The target is the cyclophilin TM1367-like domain-containing protein from Pyrobaculum, possibly a single domain of it: MEFSLAVVDVTNDMPNVIKLKGDVEATIELPLEKLGVVFSVGDRLKLVLQKEKDQDLNKYKVYAWGIVYYVGNGMTRISIGGLQLDIMKELPLKAGEKIYVGIL

The starting binder is a nanobody (VHH) of 124 residues: EVQLLESGGGEVQPGGSLRLSCAASGFTVGEWITSWYRQAPGKQREWVSYISSSGITNYAESVKGRFTISRDNAKNTLYLQMSSLRAEDTAVYYCAKLIIILDPNGNVHRKNVWGQGTLVTVKP

A model of the two together, with the target as the first chain:
């Protein structure tokens, strides 16, 4: 699954919350300063979700894996070691499932 | 796919200047953290400098004030301007593209995609 999104907000909290709009609405928590990555309002990116690990990680800015812990009420929630990724769509995923997440 | 090609290395006298270039393909330099590293003979590869996507720069203490990292987004190229060169700056210089990996335990791992390197020799 691949979503084309634009950054619409970046909070200054710890961790930073990045709000995304486009093919879906989504939010992702990332400690941007600690990671050395910058997202600015208006930036475009692709959010990639895959059940299998990508063979070529060199194309990603950020690559992660996590656990789907909720699908319902028009949303999918993924935990990446305690960082939240929320997608405002019920994806064809199950709670407890491992998922790979890439940002391009 | 992703490639990094360093150039501009050579021999220089102490106190001299040299500019290294890193031509990138398969990604856009200005959208990523990109870095210079160096490896002196018989030593481990060490970090030299980075530039963030927003243009924030940082330098290893040993090169601060002497080296300047920059980029040209139109040419998709990273630069390292070196001045006041010393014998201890002799090394193979590598540019690198950073990948951030977040594991399920919340650990952050940084992985570099490396170029082939370019040799800088500062005469004794």

Residues are numbered sequentially along each chain, without an antibody numbering scheme. The site centres on a target strand running from Lys61 to Trp65, with which the binder's CDR3 pairs through backbone hydrogen bonds. Nearby, the target offers the nonpolar side chains of Leu35, in a helix, and Ile80, in another strand, as well as a loop from Asp56 to Tyr60.

Every structure and effect described here is predicted, and none rests on a binding measurement. Each round compares a variant with the reference, the highest-ranking design so far, and its swaps carry forward only if it ranks higher.

## Round 1: K97L, P104H, R110L

Binder Lys97 hydrogen-bonds to the backbone of target Asn58 and Tyr60, and Pro104 rests on target Trp65. Binder Arg110 bonds to the target backbone at Lys34 and lies against Leu35. Replacing all three is predicted to be harmful. The variant has no reliable placement on the target. Leucine side chains cannot donate hydrogen bonds, which may contribute, but the swaps cannot be judged separately.

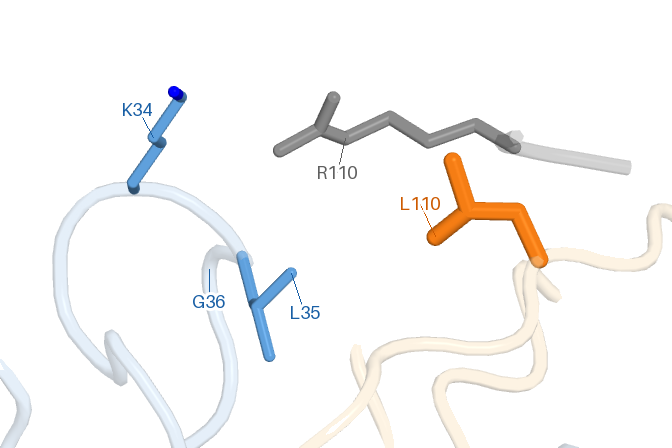
R110L is laid onto the earlier design's pose, with the old side chain gray, the new one orange, and target Lys34, Leu35 and Gly36 blue. The close-ups each come from a single predicted structure, whose polar contacts are dashed; the text goes by what most predictions agree on, which may be fewer bonds.

## Round 2: I101W, D103V, P104F

Binder Ile101 grazes target Leu57 and Tyr63, while Asp103 skims target Trp65, the ring that supports Pro104. With these three swapped, the design ranks lower. Its binding geometry is uncertain, and the added aromatic rings may be hard to accommodate along the paired strand.

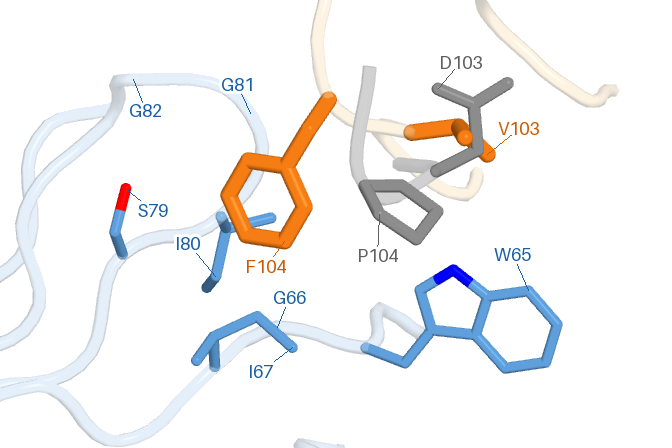
P104F and D103V are laid onto the earlier design's pose near target Trp65, Ile67 and Ile80.

## Round 3: W32L, I100M, N105L

In CDR1, Trp32 covers target Lys59, Tyr60 and Lys61. Binder Ile100 contacts target Leu35 and Val62 and pairs with the backbone of Lys61 and Tyr63, while binder Asn105 has no lasting partner. The combination is predicted to be harmless, ranking about level, and the reference stays.

Leu32 only brushes target Gly36 and Val37, and Leu105 target Gly81. Met100 retains just the target's Leu35 and Tyr63, and Arg110 loses its bond to target Lys34. New packing of Ile99 on target Leu57 and Leu102 on target Leu35 may offset these losses.

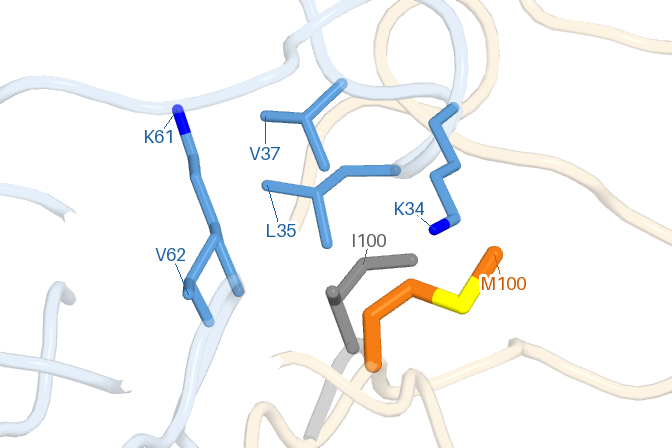
I100M is shown with target Leu35, Val37 and Val62.

## Round 4: K97F, I100V, N105Q

These swaps replace the binder's Lys97, bonded to the target loop, Ile100, seated on target Leu35 and Val62, and the unengaged Asn105. The variant ranks lower, and its contacts cannot be assigned with confidence. As in round 1, losing the lysine's hydrogen bonds is a plausible cause, though the shorter valine may also matter.

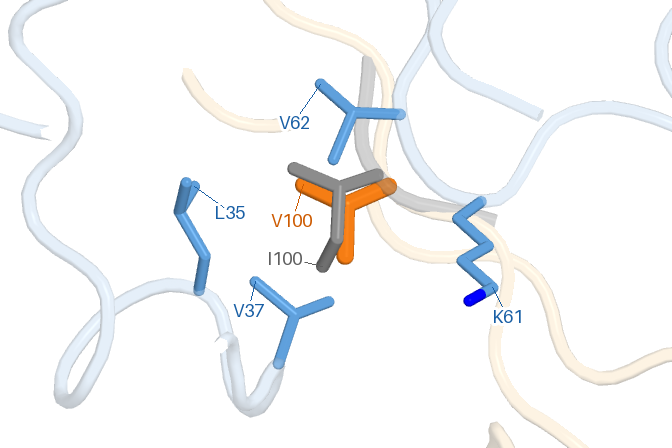
I100V appears beside target Leu35, Val37, Lys61 and Val62.

## Round 5: L102I

Binder Leu102 sits against target Val62, Ala64 and Ile80 and pairs with the backbone of Tyr63. Exchanging it for its isomer is predicted to be helpful, and L102I enters the reference.

Ile102 keeps the target contacts at Tyr63, Ala64 and Ile80, eases off Val62, and adds a backbone hydrogen bond with Trp65. Framework Val2 also picks up target Lys59. Isoleucine branches at the beta carbon and favors an extended backbone, which probably helps lengthen the strand pairing.

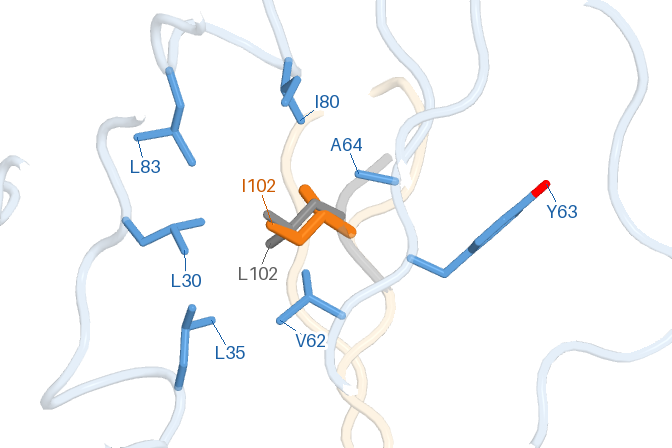
L102I is shown among target Val62, Tyr63, Ala64 and Ile80.

## Round 6: S53V, G106A, V108A

Binder Ser53 and Gly106 lightly touch target Val38 and Gly81, respectively, and Val108 leans on target Leu35. The triple swap ranks far lower. No dependable complex emerges. Alanine at 108 may cover the leucine poorly, and losing glycine may strain the CDR3 turn, but neither effect is isolated.

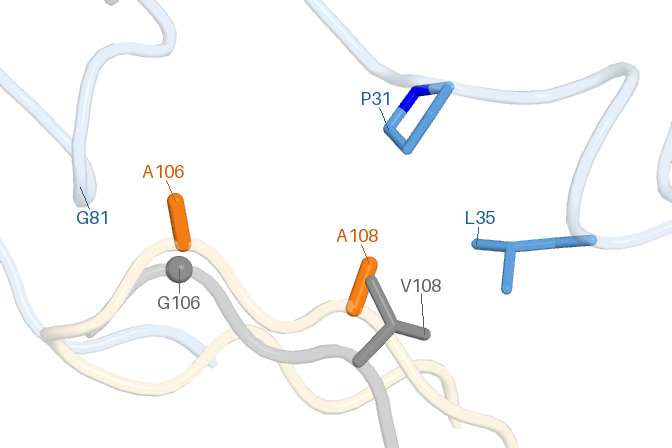
V108A and G106A are drawn with target Pro31, Leu35 and Gly81.

## Round 7: I101R, I102M, G106N

Binder Ile101 and Gly106 make only glancing contacts, whereas Ile102 pairs with target Tyr63 and Trp65 and rests on Ala64 and Ile80. Changing them together is predicted to be very harmful. The binder's position is unresolved. Giving up beta branching at 102 could account for part of the drop.

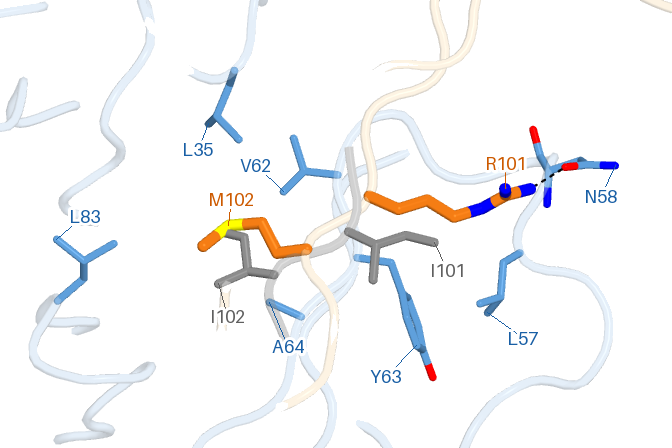
I102M and I101R appear near target Leu57, Val62, Tyr63 and Ala64.

## Round 8: I99R

Binder Ile99 lies against Asn58 in the target loop. Arginine here ranks far lower, and no trustworthy arrangement of the chains results. Because the swap stands alone, the loss belongs to this position, where a long, charged side chain probably fits poorly into space occupied by a compact nonpolar one.

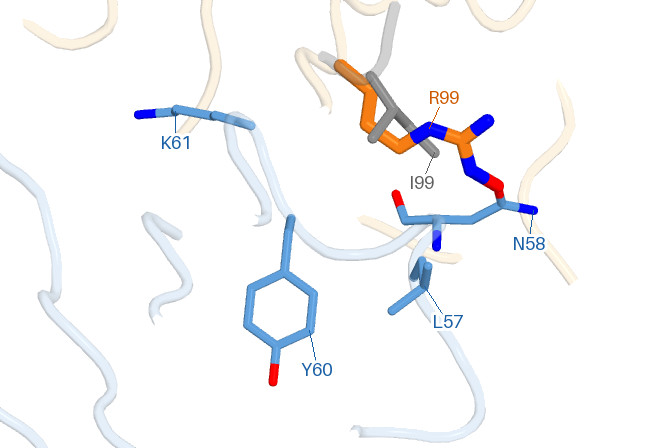
I99R is shown beside target Leu57, Asn58, Tyr60 and Lys61.

## Round 9: I101L

Binder Ile101 only just reaches target Leu57 and Tyr63. Leucine leaves the ranking essentially unchanged and is not carried forward. It makes the same faint contacts, suggesting that this position does little to distinguish the two isomers.

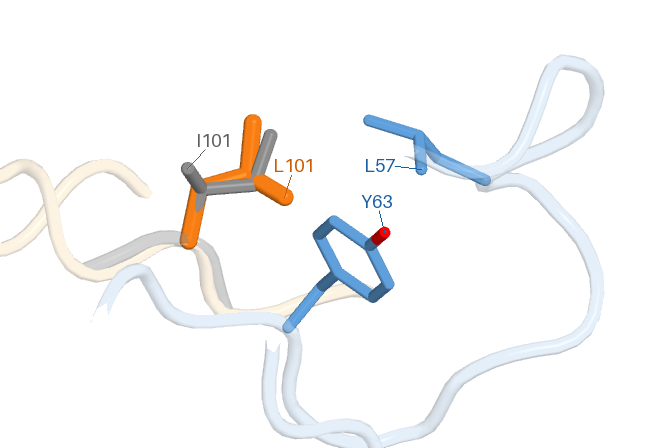
I101L is drawn with target Leu57 and Tyr63.

## Round 10: I33M, I99A

In the reference, binder Ile33 meets target Val37, and Ile99 meets target Asn58. This pair of swaps is predicted to be strongly harmful. The new contacts are uncertain. Alanine removes most of the side chain at a position already seen to be sensitive, making it a likely cause, although I33M may share the cost.

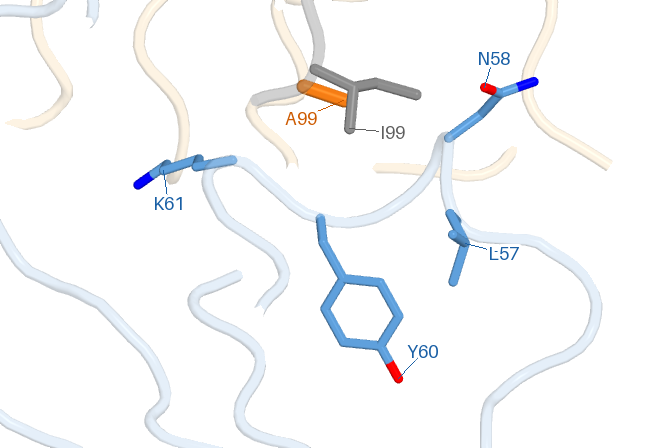
I99A appears with target Leu57, Asn58 and Tyr60.

## Round 11: E31W

Binder Glu31 uses its backbone to hydrogen-bond with target Lys61. With tryptophan in its place, the design ranks lower. That bond disappears and the ring scarcely reaches target Arg44, although binder Lys111 gains a bond to target Asn58. The bulky residue may shift CDR1 while finding little surface to bury against.

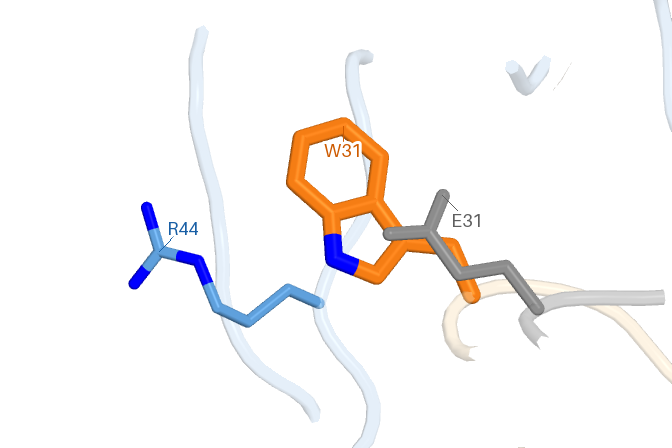
E31W is shown near target Arg44.

## Round 12: I33S, I100T

Binder Ile33 touches target Val37. Binder Ile100 nestles among target Leu35, Val37 and Val62 while pairing with the strand. Putting small hydroxyl-bearing residues at both positions is predicted to be very harmful. The complex is poorly defined, plausibly because polar groups are costly to bury against this hydrophobic patch.

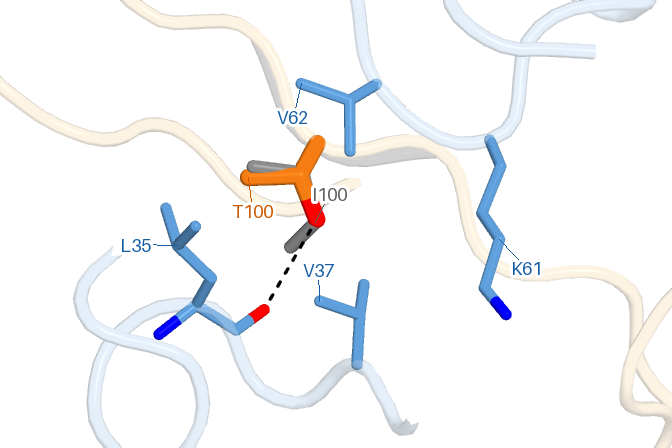
I100T is drawn among target Leu35, Val37 and Val62.

## Round 13: I33V

This swap trims one carbon from binder Ile33, which rests on target Val37. It is predicted to be harmless but brings no gain, so isoleucine stays. Val33 only skims target Gly36 and Val37, and Arg110 loses its bond to target Lys34. Neither the full packing at 33 nor that bond appears essential.

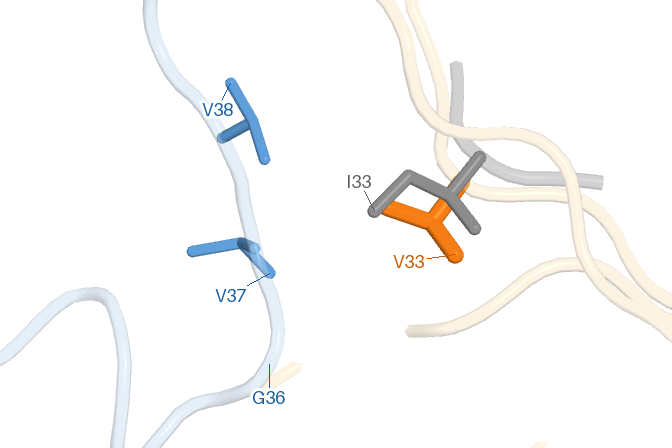
I33V appears beside target Gly36, Val37 and Val38.

## Round 14: I102L, P104Y, R110H

Binder Ile102 pairs with target Tyr63 and Trp65, Pro104 lies on that same tryptophan, and Arg110 bonds to the backbone of target Lys34 and Leu35. The variant ranks far lower and lacks a convincing bound position. Undoing round 5 probably explains some of the loss, with the swaps at 104 and 110 possibly adding to it.

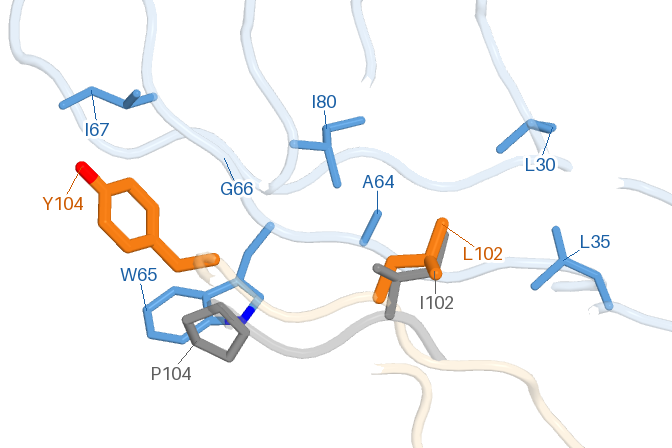
I102L and P104Y are shown with target Ala64, Trp65 and Ile80.

## Round 15: I99L, I101L, V108P

Binder Ile99 contacts target Asn58, Ile101 grazes target Leu57 and Tyr63, and Val108 contacts target Leu35. Together these swaps rank far higher, and all three join the reference.

Leu99 now lies against target Leu57 and Tyr60. Leu101 remains peripheral, and Pro108 keeps the contact with target Leu35. Binder Trp32 trades target Tyr60 for Phe39, while Arg110 releases target Lys34. Since I101L alone makes little difference, the likelier sources of the gain are more hydrophobic partners for position 99 and a loop stiffened by proline, though their shares are unknown.

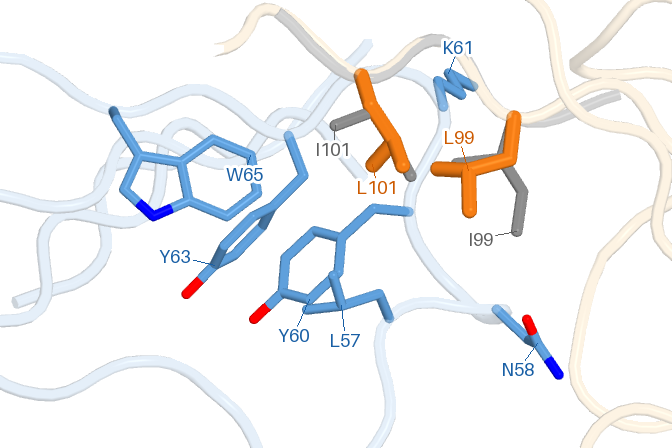
I99L and I101L are drawn near target Leu57, Tyr60, Tyr63 and Trp65.

## Round 16: L99Y, I102Y, P104L

Binder Leu99 sits on target Leu57 and Tyr60, and Pro104 on target Trp65. Ile102 is now surrounded by target Val62, Ala64, Ile80 and Leu83. Enlarging all three is predicted to be highly harmful. No clear binding mode remains, perhaps because tyrosines crowd spaces suited to aliphatic side chains and push the strands apart.

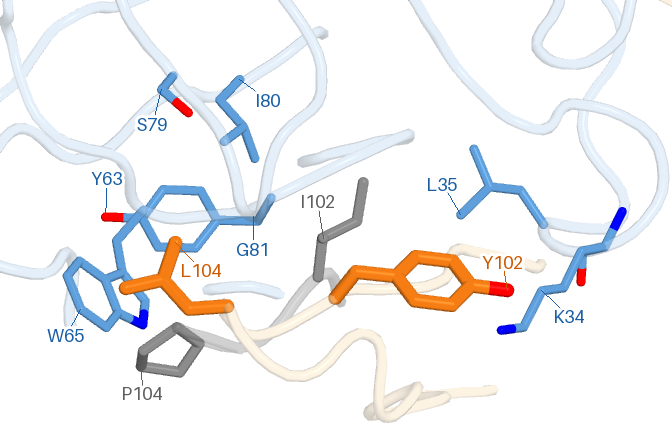
I102Y and P104L appear with target Leu35, Tyr63, Trp65 and Ile80.

## Round 17: S52T, P108F

Ser52 in CDR2 has no persistent target contact, and binder Pro108 rests on target Leu35. The pair is predicted to be helpful, and both swaps pass into the reference.

Thr52 reaches target Val38, while Phe108 spreads across target Pro31, Leu35 and Leu83. The added methyl group and the broad ring each cover more nonpolar surface, so either or both could supply the benefit.

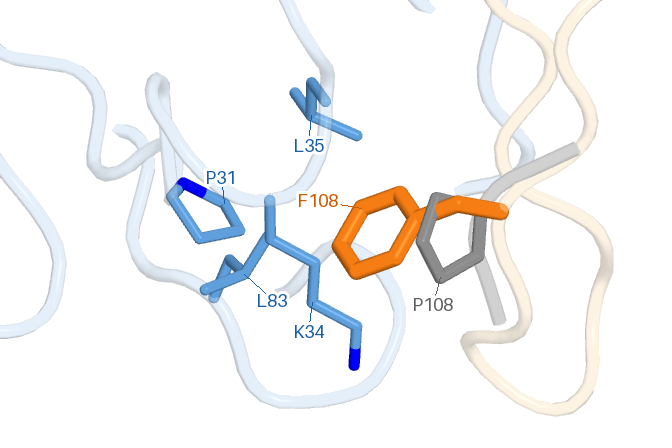
P108F is shown with target Pro31, Leu35 and Leu83.

## Round 18: W32H, L101I, F108P

Binder Trp32 spans target Val37, Phe39 and Lys61, Leu101 brushes target Leu57 and Tyr63, and Phe108 covers target Pro31, Leu35 and Leu83. After these swaps the design ranks lower.

His32 keeps only target Lys61 and Pro108 only target Leu35. Contacts at 101 are unchanged, and Ile33 regains target Val37. Reduced hydrophobic coverage at 32, 108 or both is the likely cost.

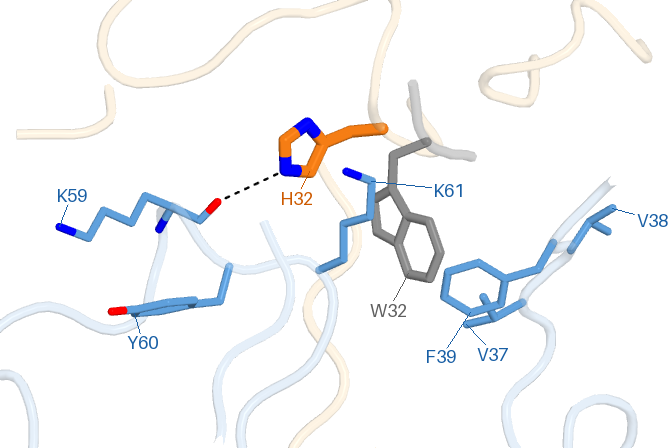
W32H is drawn beside target Val37, Phe39 and Lys61.

## Round 19: L99G, N112P

Binder Leu99 lies on target Leu57 and Tyr60, whereas binder Asn112 has no regular partner. This variant ranks far lower, leaving the reference in place.

Gly99 hardly reaches target Tyr60 and Lys61, and Pro112 stays unengaged. Val2 loses target Asn58 and Lys59, Trp32 moves from target Val37 to Lys59 and Tyr60, and Ile33 meets target Gly36. Removing the leucine probably lets the binder settle differently, though proline may also distort the base of CDR3.

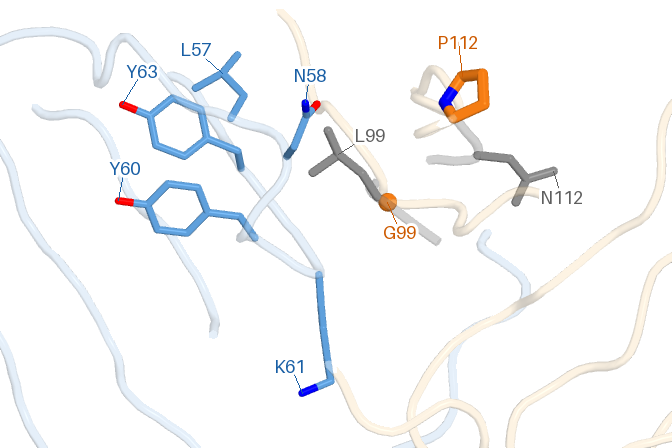
L99G and N112P appear near target Leu57, Asn58, Tyr60 and Lys61.

## The resulting design

The best design overall is that of round 17, which carries S52T, I99L, I101L, L102I and V108F and ranks far higher than the start.

Its sequence is: EVQLLESGGGEVQPGGSLRLSCAASGFTVGEWITSWYRQAPGKQREWVSYITSSGITNYAESVKGRFTISRDNAKNTLYLQMSSLRAEDTAVYYCAKLLILIDPNGNFHRKNVWGQGTLVTVKP

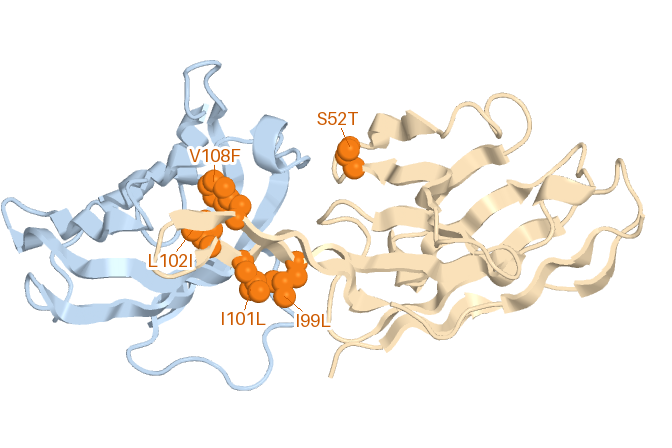
The whole complex is shown with the target pale blue, the binder pale orange, and side chains that differ from the start as orange spheres.

## What the target wants from a binder

In this confidently predicted interface, binder Ile100 and Ile102 pair with the backbone of target Lys61, Tyr63 and Trp65 while burying their side chains. The predictions favor isoleucine over leucine at 102 and a nonpolar residue at 100, where methionine is tolerated in one combination. At 99 they favor a medium-sized aliphatic side chain, with leucine against target Leu57 and Tyr60 in the best designs.

Around this core, the favored design covers nonpolar surface with Phe108 over target Pro31, Leu35 and Leu83, Trp32 over target Val37 and Phe39, and Thr52 on target Val38, although none is tested alone. Binder Glu31, Ser53 and Ser54 add hydrogen bonds to target Lys61, Asp43 and Ser40, respectively. The binder's Lys97 and Arg110, which bond to target backbone, and Pro104, on target Trp65, seem worth keeping: every variant replacing them ranks lower, though always alongside other swaps.

Binder positions 33 and 101 accept conservative aliphatic changes. The predictions most directly disfavor arginine at 99 and tryptophan at 31. Less certainly, because the evidence comes from combined swaps, they argue against very small residues at 99, polar ones at 33 and 100, and aromatic bulk at 99, 102 and 104.